# Mutating an antibody Fv against a methyltransferase DNA-binding domain

The target is the methylated-DNA-[protein]-cysteine S-methyltransferase DNA binding domain-containing protein of a Candidatus Aenigmatarchaeota archaeon.

Target sequence: MSFPEKVFSLLAQIPPSKVTTYAELARAAGRPKAWRWVGRILSQNSEPDKYPCYKVVKSDGTLGGYSRGLNEKMRRLEKEGIKTKNKRVDLNKHFHKFK

Starting Fv, numbered sequentially along each chain: VH: QVQLTESGPGLVAPSQSLSITCTVSGFSLTSGSIHWVRQPPGKGLEWLVVILSKDIAFYNSALKSRLSISKDNSKSQVFLKMNSLQTDDTAMYYCARLSGFDYWGQGTTLTVSS VL: DIELTQSPATLSVTPGDSVSLSCRASQSVGSHVHWYQQKSHESPRLLIKYAGQLVSGIPSRFSGSGSGTDFTLSINSVETEDFGMYFCQQAFLVPTTFGGGTKLEIK

The predicted pose of the binder on its target:
Amino acid sequence: MSFPEKVFSLLAQIPPSKVTTYAELARAAGRPKAWRWVGRILSQNSEPDKYPCYKVVKSDGTLGGYSRGLNEKMRRLEKEGIKTKNKRVDLNKHFHKFK
Amino acid sequence: QVQLTESGPGLVAPSQSLSITCTVSGFSLTSGSIHWVRQPPGKGLEWLVVILSKDIAFYNSALKSRLSISKDNSKSQVFLKMNSLQTDDTAMYYCARLSGFDYWGQGTTLTVSS
Amino acid sequence: DIELTQSPATLSVTPGDSVSLSCRASQSVGSHVHWYQQKSHESPRLLIKYAGQLVSGIPSRFSGSGSGTDFTLSINSVETEDFGMYFCQQAFLVPTTFGGGTKLEIK
Repeated sequence: MSFPEKVFSLLAQIPPSKVTTYAELARAAGRPKAWRWVGRILSQNSEPDKYPCYKVVKSDGTLGGYSRGLNEKMRRLEKEGIKTKNKRVDLNKHFHKFK
Repeated sequence: QVQLTESGPGLVAPSQSLSITCTVSGFSLTSGSIHWVRQPPGKGLEWLVVILSKDIAFYNSALKSRLSISKDNSKSQVFLKMNSLQTDDTAMYYCARLSGFDYWGQGTTLTVSS
Repeated sequence: DIELTQSPATLSVTPGDSVSLSCRASQSVGSHVHWYQQKSHESPRLLIKYAGQLVSGIPSRFSGSGSGTDFTLSINSVETEDFGMYFCQQAFLVPTTFGGGTKLEIK
């Protein structure tokens, strides 16, 4: 699988009420330094219900970008019971690490 | 008013290639993934492929060696090619939008016959 | 690949009957099941997504339930336009797969 294909495959594995980070996706997809490339891949996502790119945040828990706007990202996260406070997610509570 | 329309050759001889086009309207291909699904006469549905972006597609592994998919966002068109056709590739070929296929084209019939 | 088994293969009913159609997955798919109706010479039509979410524009007599391996599509008080084929789809793993269908026909 190509690096973009691995990123989308990992997105589909994020459990309900969990998030991951750009850095963790890059690591799990086999290119740990490619977190900016992950950001560009996620911006092209045409199927966010299947591949939940809105569940990807920065390593400090800040939300980062979202192709449909930050308010929509927060709305989708809150719908899954993931509270945002000051545009941050509590990674101690919600972080998903891939195997 | 989302619409998808398939167009293809109808009849093809064995060992030749299929080229079919899905033309979409009412949404942008950058915000709606396109899948291909086929249905042999009187039978069920078989998923073939999805294109998520210009560079990202997922294929049914059973058919991956014979399939390729691409798109032209400016023409609102998705292109499916299938090589090495056999008679059991005879089916109705549909394009459909998103997983949980909320809109389907009318389908285009492919008959593979000597 | 995840196999979906639909039962019964054929269901013969009178308009006004209430019916349930079964879809069983060969392994857990969470809630990643969608249901489609297909009438003769037509494309499939999405009815239910994610096991239980009724699609906008679909009559409320349709409902879905289930999670894991066992899923049900229910039609309360079947109407004459409901006769046709019904397919379930798992969207959990690639390749996405469909059940063999249940034919709903007039008795």

Every structure and outcome here is computed by a prediction model, and no binding was measured.

## Trial 1: VL Ser91

In silico, serine in place of VL Ala91 should not alter affinity. Both residues make a backbone hydrogen bond with target Lys50, so the added hydroxyl seems to offer little. The starting design remains the running best.

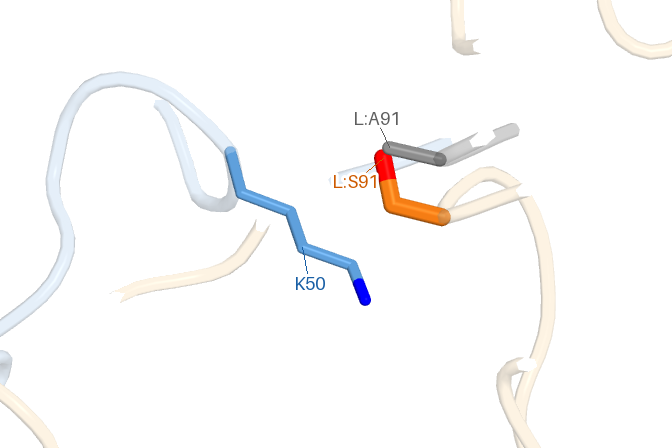
Serine in place of VL Ala91 near target Lys50, with the old side chain gray, the new one orange and target residues blue. Only one of the repeated predictions is pictured each time, with dashes for its possible hydrogen bonds; some don't hold up in repeat predictions, and the text doesn't count them.

## Trial 2: VH Ser29, Arg51 and His58

Modeling suggests that serine in place of VH Leu29, arginine in place of VH Ile51 and histidine in place of VH Phe58 loosen binding. Leu29 and Ile51 only graze target Ser46, while Phe58 rests against target Glu5, Phe8 and Tyr51. The variant has no reliable pose, so contacts cannot identify the cause. All three mutations are dropped.

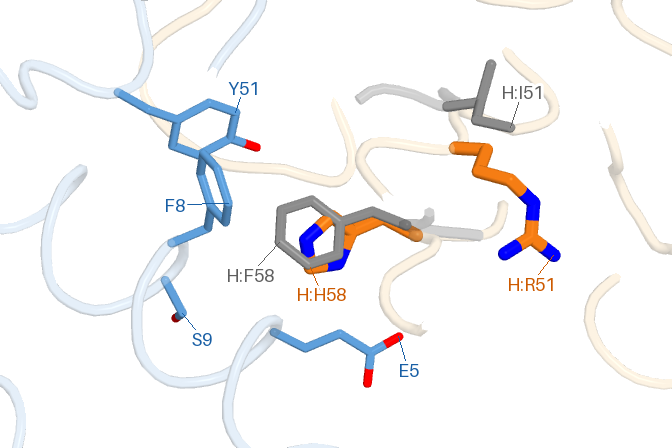
VH His58 and Arg51, overlaid on the earlier pose near target Glu5, Phe8 and Tyr51.

## Trial 3: VH Asn33 and Tyr56, VL Tyr91

With asparagine in place of VH Ser33, tyrosine in place of VH Ile56 and tyrosine in place of VL Ala91, the Fv is predicted to perform far worse than the running best. Ser33 hydrogen-bonds to target Glu47, Ile56 meets target Pro4 and Phe8, and Ala91 bonds to target Lys50. Each replacement is larger, so crowding is plausible, but the variant cannot be placed with confidence. It is discarded.

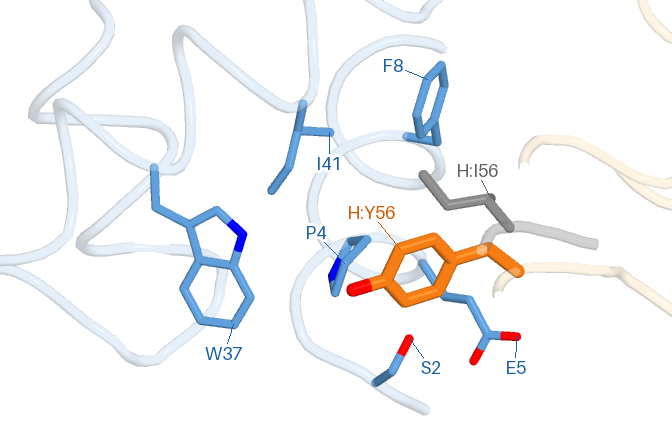
VH Tyr56, overlaid on the earlier pose near target Pro4, Phe8 and Ile41.

## Trial 4: VL Asp96

Aspartate in place of VL Thr96 is expected to make the binder stickier. Threonine has no lasting contact with the target, whereas aspartate forms a salt bridge with target Lys50. Giving this positive charge a negative partner probably explains the gain. The variant becomes the running best.

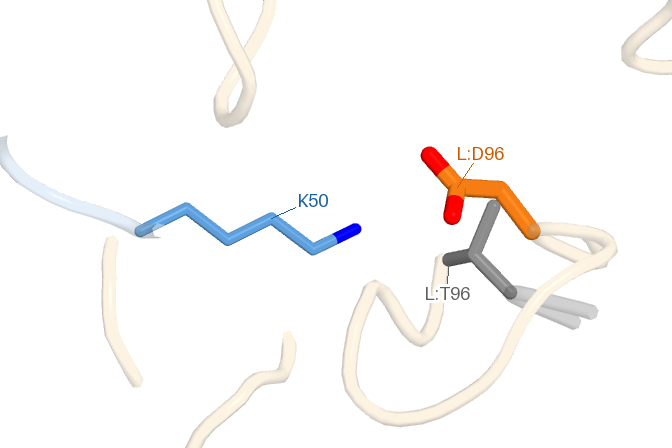
Aspartate in place of VL Thr96 beside target Lys50.

## Trial 5: VH Gly53

In a word, the prediction for glycine in place of VH Ser53 is better. Serine hydrogen-bonds to and packs against target Gln44, which glycine only brushes. However, VH Lys54 and Asp55 gain backbone hydrogen bonds with Gln44, and VH Ile56 now leans on it. The benefit seems to lie in how the whole CDR-H2 loop settles. Gly53 is carried forward.

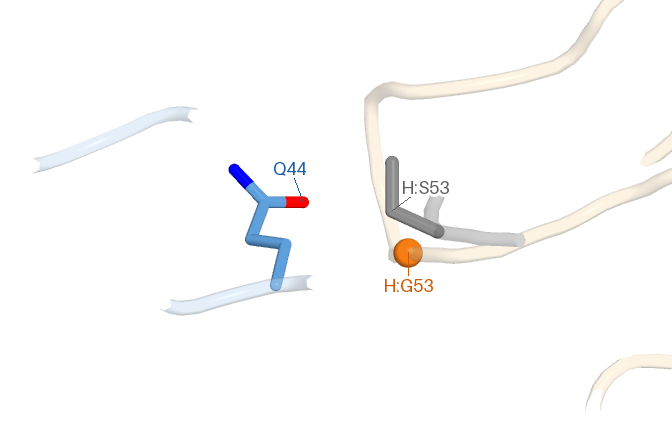
Glycine in place of VH Ser53 beside target Gln44.

## Trial 6: VH His30 and Ser56, VL Asp91

In silico, histidine in place of VH Thr30, serine in place of VH Ile56 and aspartate in place of VL Ala91 should lower affinity sharply. VH position 30 stays peripheral, and VL position 91 keeps its bond with target Lys50. Ser56 trades isoleucine's packing with target Pro4, Ile41 and Gln44 for Phe8 alone, while VH Asp55 loses Gln44 and VH Phe58 loses Pro4. Reduced hydrophobic cover is a likely cause, though not an isolated one. The set is dropped.

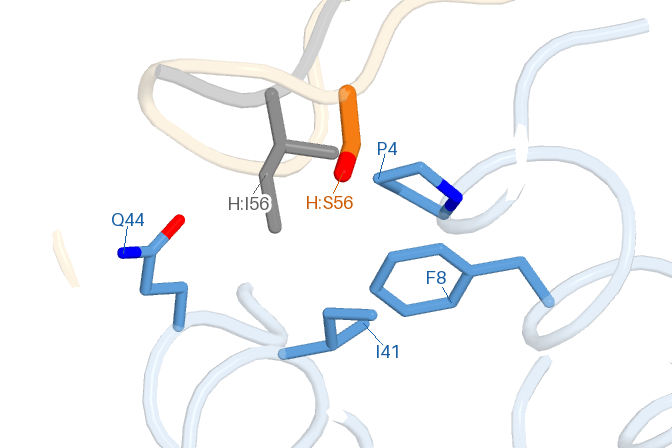
VH Ser56 among target Pro4, Phe8, Ile41 and Gln44.

## Trial 7: VH Gly52

The modeled complex suggests that glycine in place of VH Leu52 loosens binding. Leucine lies against target Phe8 and Tyr51, and glycine has no side chain to cover those rings. VH Lys54 and Asp55 also lose their backbone bonds with target Gln44, and new contacts nearby apparently fail to compensate. Leu52 stays.

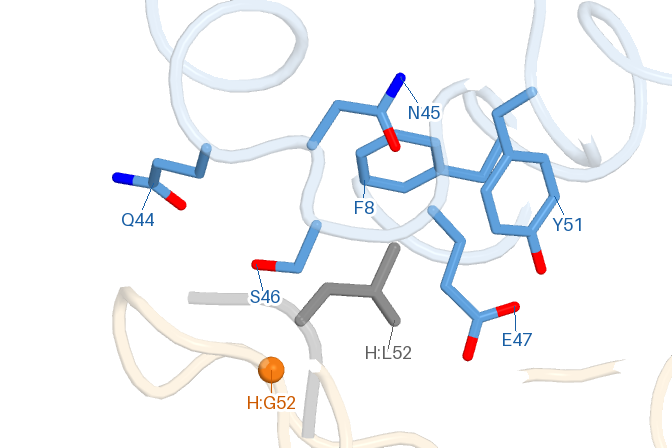
VH Gly52 near target Phe8, Ser46 and Tyr51.

## Trial 8: VH Arg31 and Tyr32, VL Ile30

With arginine in place of VH Ser31, tyrosine in place of VH Gly32 and isoleucine in place of VL Gly30, the Fv is predicted to outperform the running best. Ser31 only skims target Ser46, whereas Arg31 packs against target Arg68 and makes a backbone hydrogen bond with it, despite their like charges. Tyr32 remains marginal, and Ile30 makes no stable contact. The reach to Arg68 may help, but the credit is shared. All three are kept.

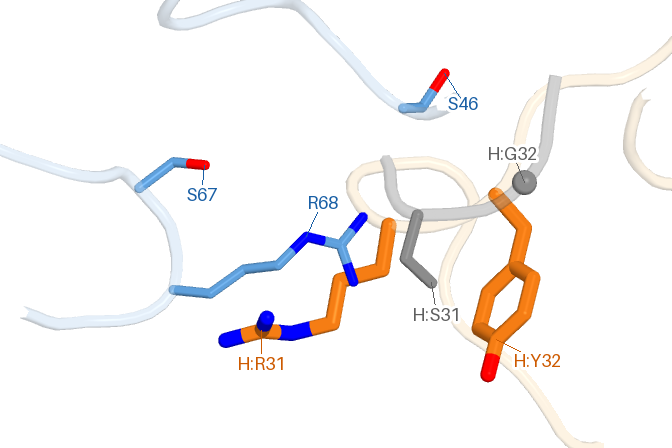
VH Arg31 and Tyr32 near target Ser46, Ser67 and Arg68.

## Trial 9: VH Phe52, VL Asn32 and Ser91

Phenylalanine in place of VH Leu52, asparagine in place of VL His32 and serine in place of VL Ala91 are expected to leave the binder no more or less sticky. Phe52 covers target Phe8, Glu47 and Tyr51 as leucine does, while the backbone bond with target Ser46 passes to VH Gly53. The VL positions keep their previous roles. Gains and losses appear to cancel, and the running best stands.

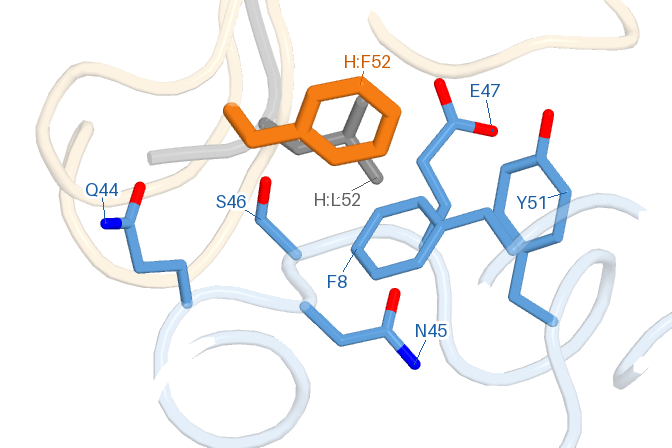
VH Phe52 near target Phe8, Glu47 and Tyr51.

## Trial 10: VH Asn98

The one-word forecast for asparagine in place of VH Leu98 is worse. Leucine lightly touches target Ser46 and Glu47. Asparagine sits closer against Glu47, but VH Ser33 loses its packing and backbone-to-backbone bond with Ser46. That disturbance may be the cost in this setting. Leu98 stays.

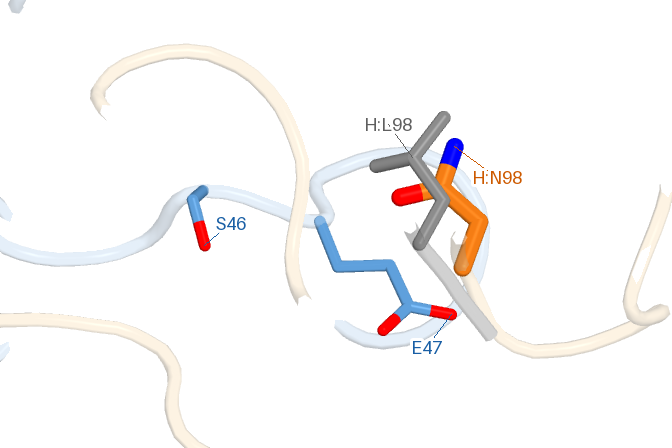
VH Asn98 beside target Ser46 and Glu47.

## Trial 11: VL Phe50

In silico, phenylalanine in place of VL Tyr50 should not alter affinity. Without the hydroxyl, the ring moves from grazing target Asp49 and Lys50 to packing against them. A nonpolar ring may gain little from these charged neighbors. Tyr50 is retained.

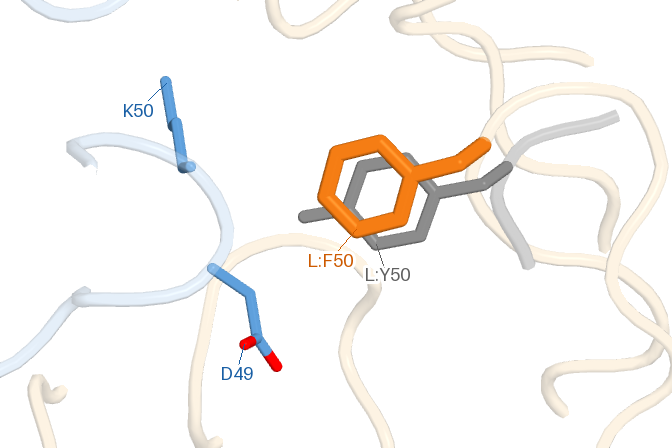
VL Phe50 beside target Asp49 and Lys50.

## Trial 12: VH Thr52, Ser55 and Ala99

Modeling suggests that threonine in place of VH Leu52, serine in place of VH Asp55 and alanine in place of VH Ser99 greatly loosen binding. The original residues respectively cover the target's Phe8 and Tyr51, bond with its Gln44 and bond with its Glu47. A smaller residue at 52 could hurt, as glycine does, but without a trustworthy pose this is conjecture. None is kept.

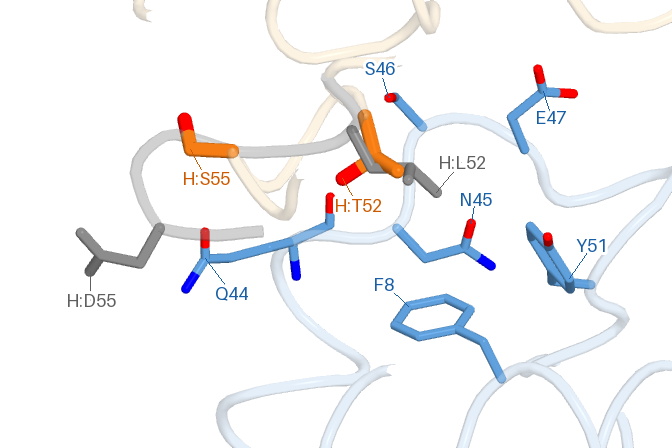
VH Thr52 and Ser55, overlaid on the earlier pose near target Phe8, Gln44 and Tyr51.

## Trial 13: VH Arg54

With arginine in place of VH Lys54, predicted performance is on a par with the running best. Both residues are long and positive, and both make a backbone hydrogen bond with target Gln44, so the exchange seems to change little. Lys54 stays.

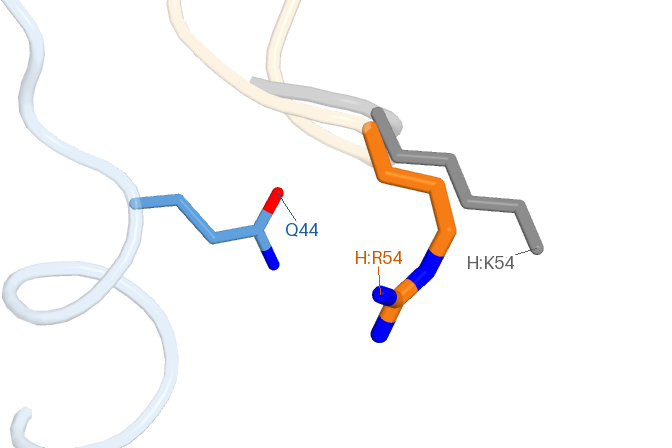
VH Arg54 beside target Gln44.

## Trial 14: VH Phe52 and Asp53, VL Asn32

Phenylalanine in place of VH Leu52, aspartate in place of VH Gly53 and asparagine in place of VL His32 are expected to make the binder stickier. Phe52 preserves leucine's packing, and Asn32 just reaches target Lys50. Where glycine only brushes target Gln44, Asp53 packs against it and forms backbone bonds with it and target Ser46. VH Lys54, Asp55 and Ile56 also add contacts with Gln44.

The comparison with trial 9 hints that Asp53 matters, but that variant also differs at VL position 91. All three mutations join the running best.

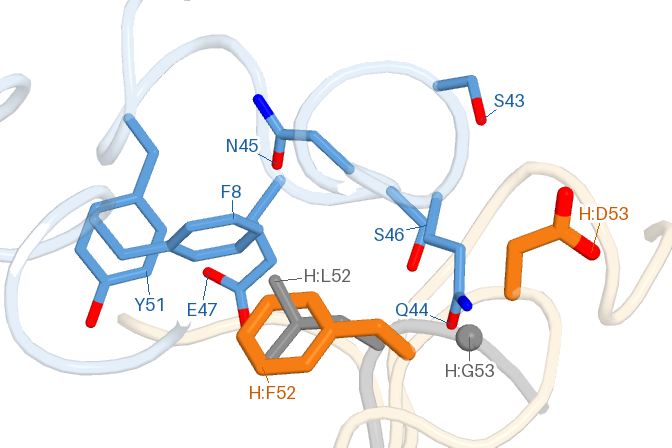
VH Phe52 and Asp53 near target Phe8, Gln44, Ser46 and Tyr51.

## Trial 15: VH Gly53, Leu56 and Asn98

In a word, the prediction for glycine in place of VH Asp53, leucine in place of VH Ile56 and asparagine in place of VH Leu98 is neutral. Gly53 keeps the backbone bonds with target Gln44 and Ser46, so they do not require aspartate. Leu56 exchanges target Ile41 for Phe8, and Asn98 packs against target Glu47 as leucine does. VH Ser33 again loses its backbone-to-backbone bond with Ser46 but gains another hydrogen bond to it, perhaps offsetting the cost seen in trial 10. The running best stands.

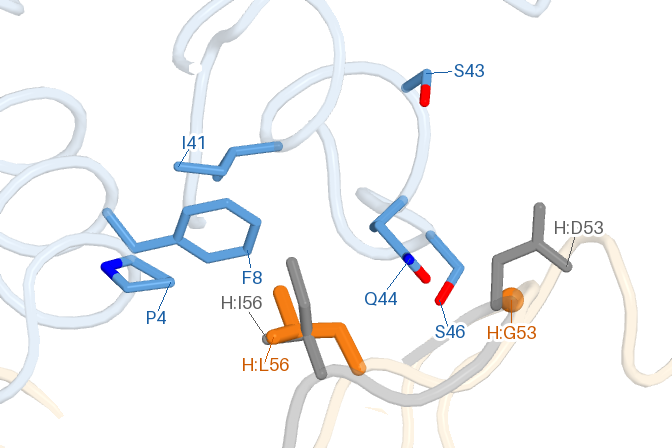
VH Leu56 and Gly53 near target Pro4, Phe8, Gln44 and Ser46.

## Trial 16: VH Leu56

In silico, leucine in place of VH Ile56 should leave affinity unchanged. It keeps target Pro4 and Gln44 while swapping Ile41 for Phe8. Some neighboring hydrogen bonds vanish, and VH Ser99 gains one with target Lys50. Either branched hydrocarbon seems to suit this patch. Ile56 stays.

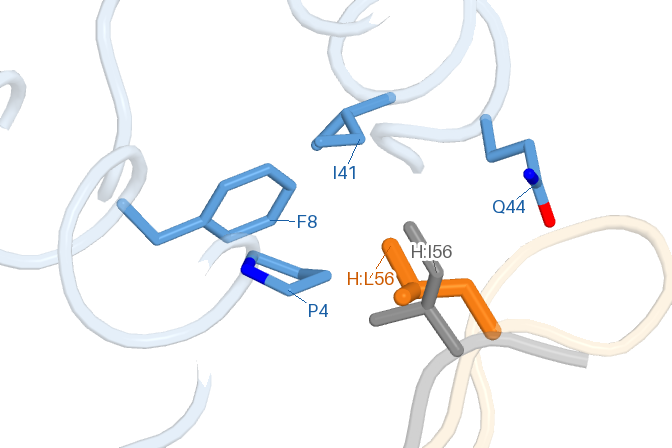
VH Leu56 among target Pro4, Phe8, Ile41 and Gln44.

## Trial 17: VH Tyr31, Met56 and Ile58

The modeled complex suggests that tyrosine in place of VH Arg31, methionine in place of VH Ile56 and isoleucine in place of VH Phe58 loosen binding greatly. Tyr31 keeps the backbone bond with target Arg68 but not the packing. Met56 and Ile58 both lose target Pro4, and several backbone bonds with target Gln44 and Ser46 disappear. The damage is too widespread to assign to one mutation, and the set is dropped.

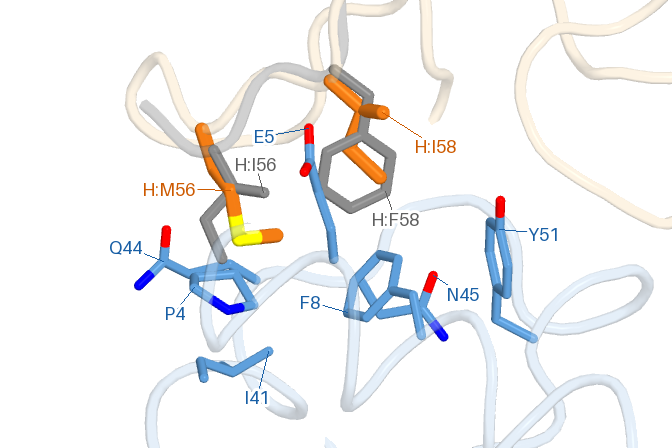
VH Met56 and Ile58 near target Pro4, Glu5, Phe8 and Gln44.

## The overall best

The design from trial 14 is predicted to bind far better than the start, with a confidently modeled interface. It carries VH Arg31, Tyr32, Phe52 and Asp53, and VL Ile30, Asn32 and Asp96.

Final sequence: VH: QVQLTESGPGLVAPSQSLSITCTVSGFSLTRYSIHWVRQPPGKGLEWLVVIFDKDIAFYNSALKSRLSISKDNSKSQVFLKMNSLQTDDTAMYYCARLSGFDYWGQGTTLTVSS VL: DIELTQSPATLSVTPGDSVSLSCRASQSVISNVHWYQQKSHESPRLLIKYAGQLVSGIPSRFSGSGSGTDFTLSINSVETEDFGMYFCQQAFLVPDTFGGGTKLEIK

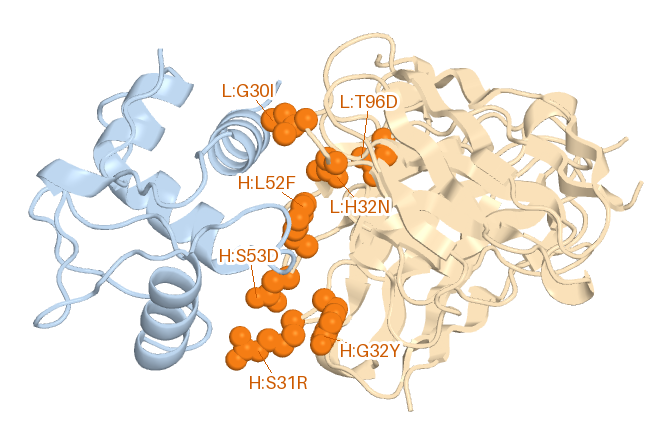
The final complex, with the target pale blue, the binder pale orange and side chains that differ from the start as orange spheres.

## What this target wants

The predictions favor aspartate at VL position 96 to pair with target Lys50, and hydrophobic cover for the target's Pro4, Phe8, Ile41 and Tyr51. That cover comes from leucine or phenylalanine at VH 52, isoleucine or leucine at VH 56, and phenylalanine at VH 58.

They also favor a CDR-H2 loop that makes backbone bonds with target Gln44 and Ser46, with glycine or aspartate at VH 53. VH Ser33, His35 and Ser99 supply hydrogen bonds to target Glu47, with VH Leu98 packed alongside. VH Arg31 extends the interface to target Arg68, though its individual contribution is untested.

The models argue against glycine at VH 52 and asparagine introduced alone at VH 98. Serine, tyrosine or methionine at VH 56, replacements for VH Phe58, and tyrosine or aspartate at VL 91 also call for caution, although they appear only in combinations predicted to weaken binding.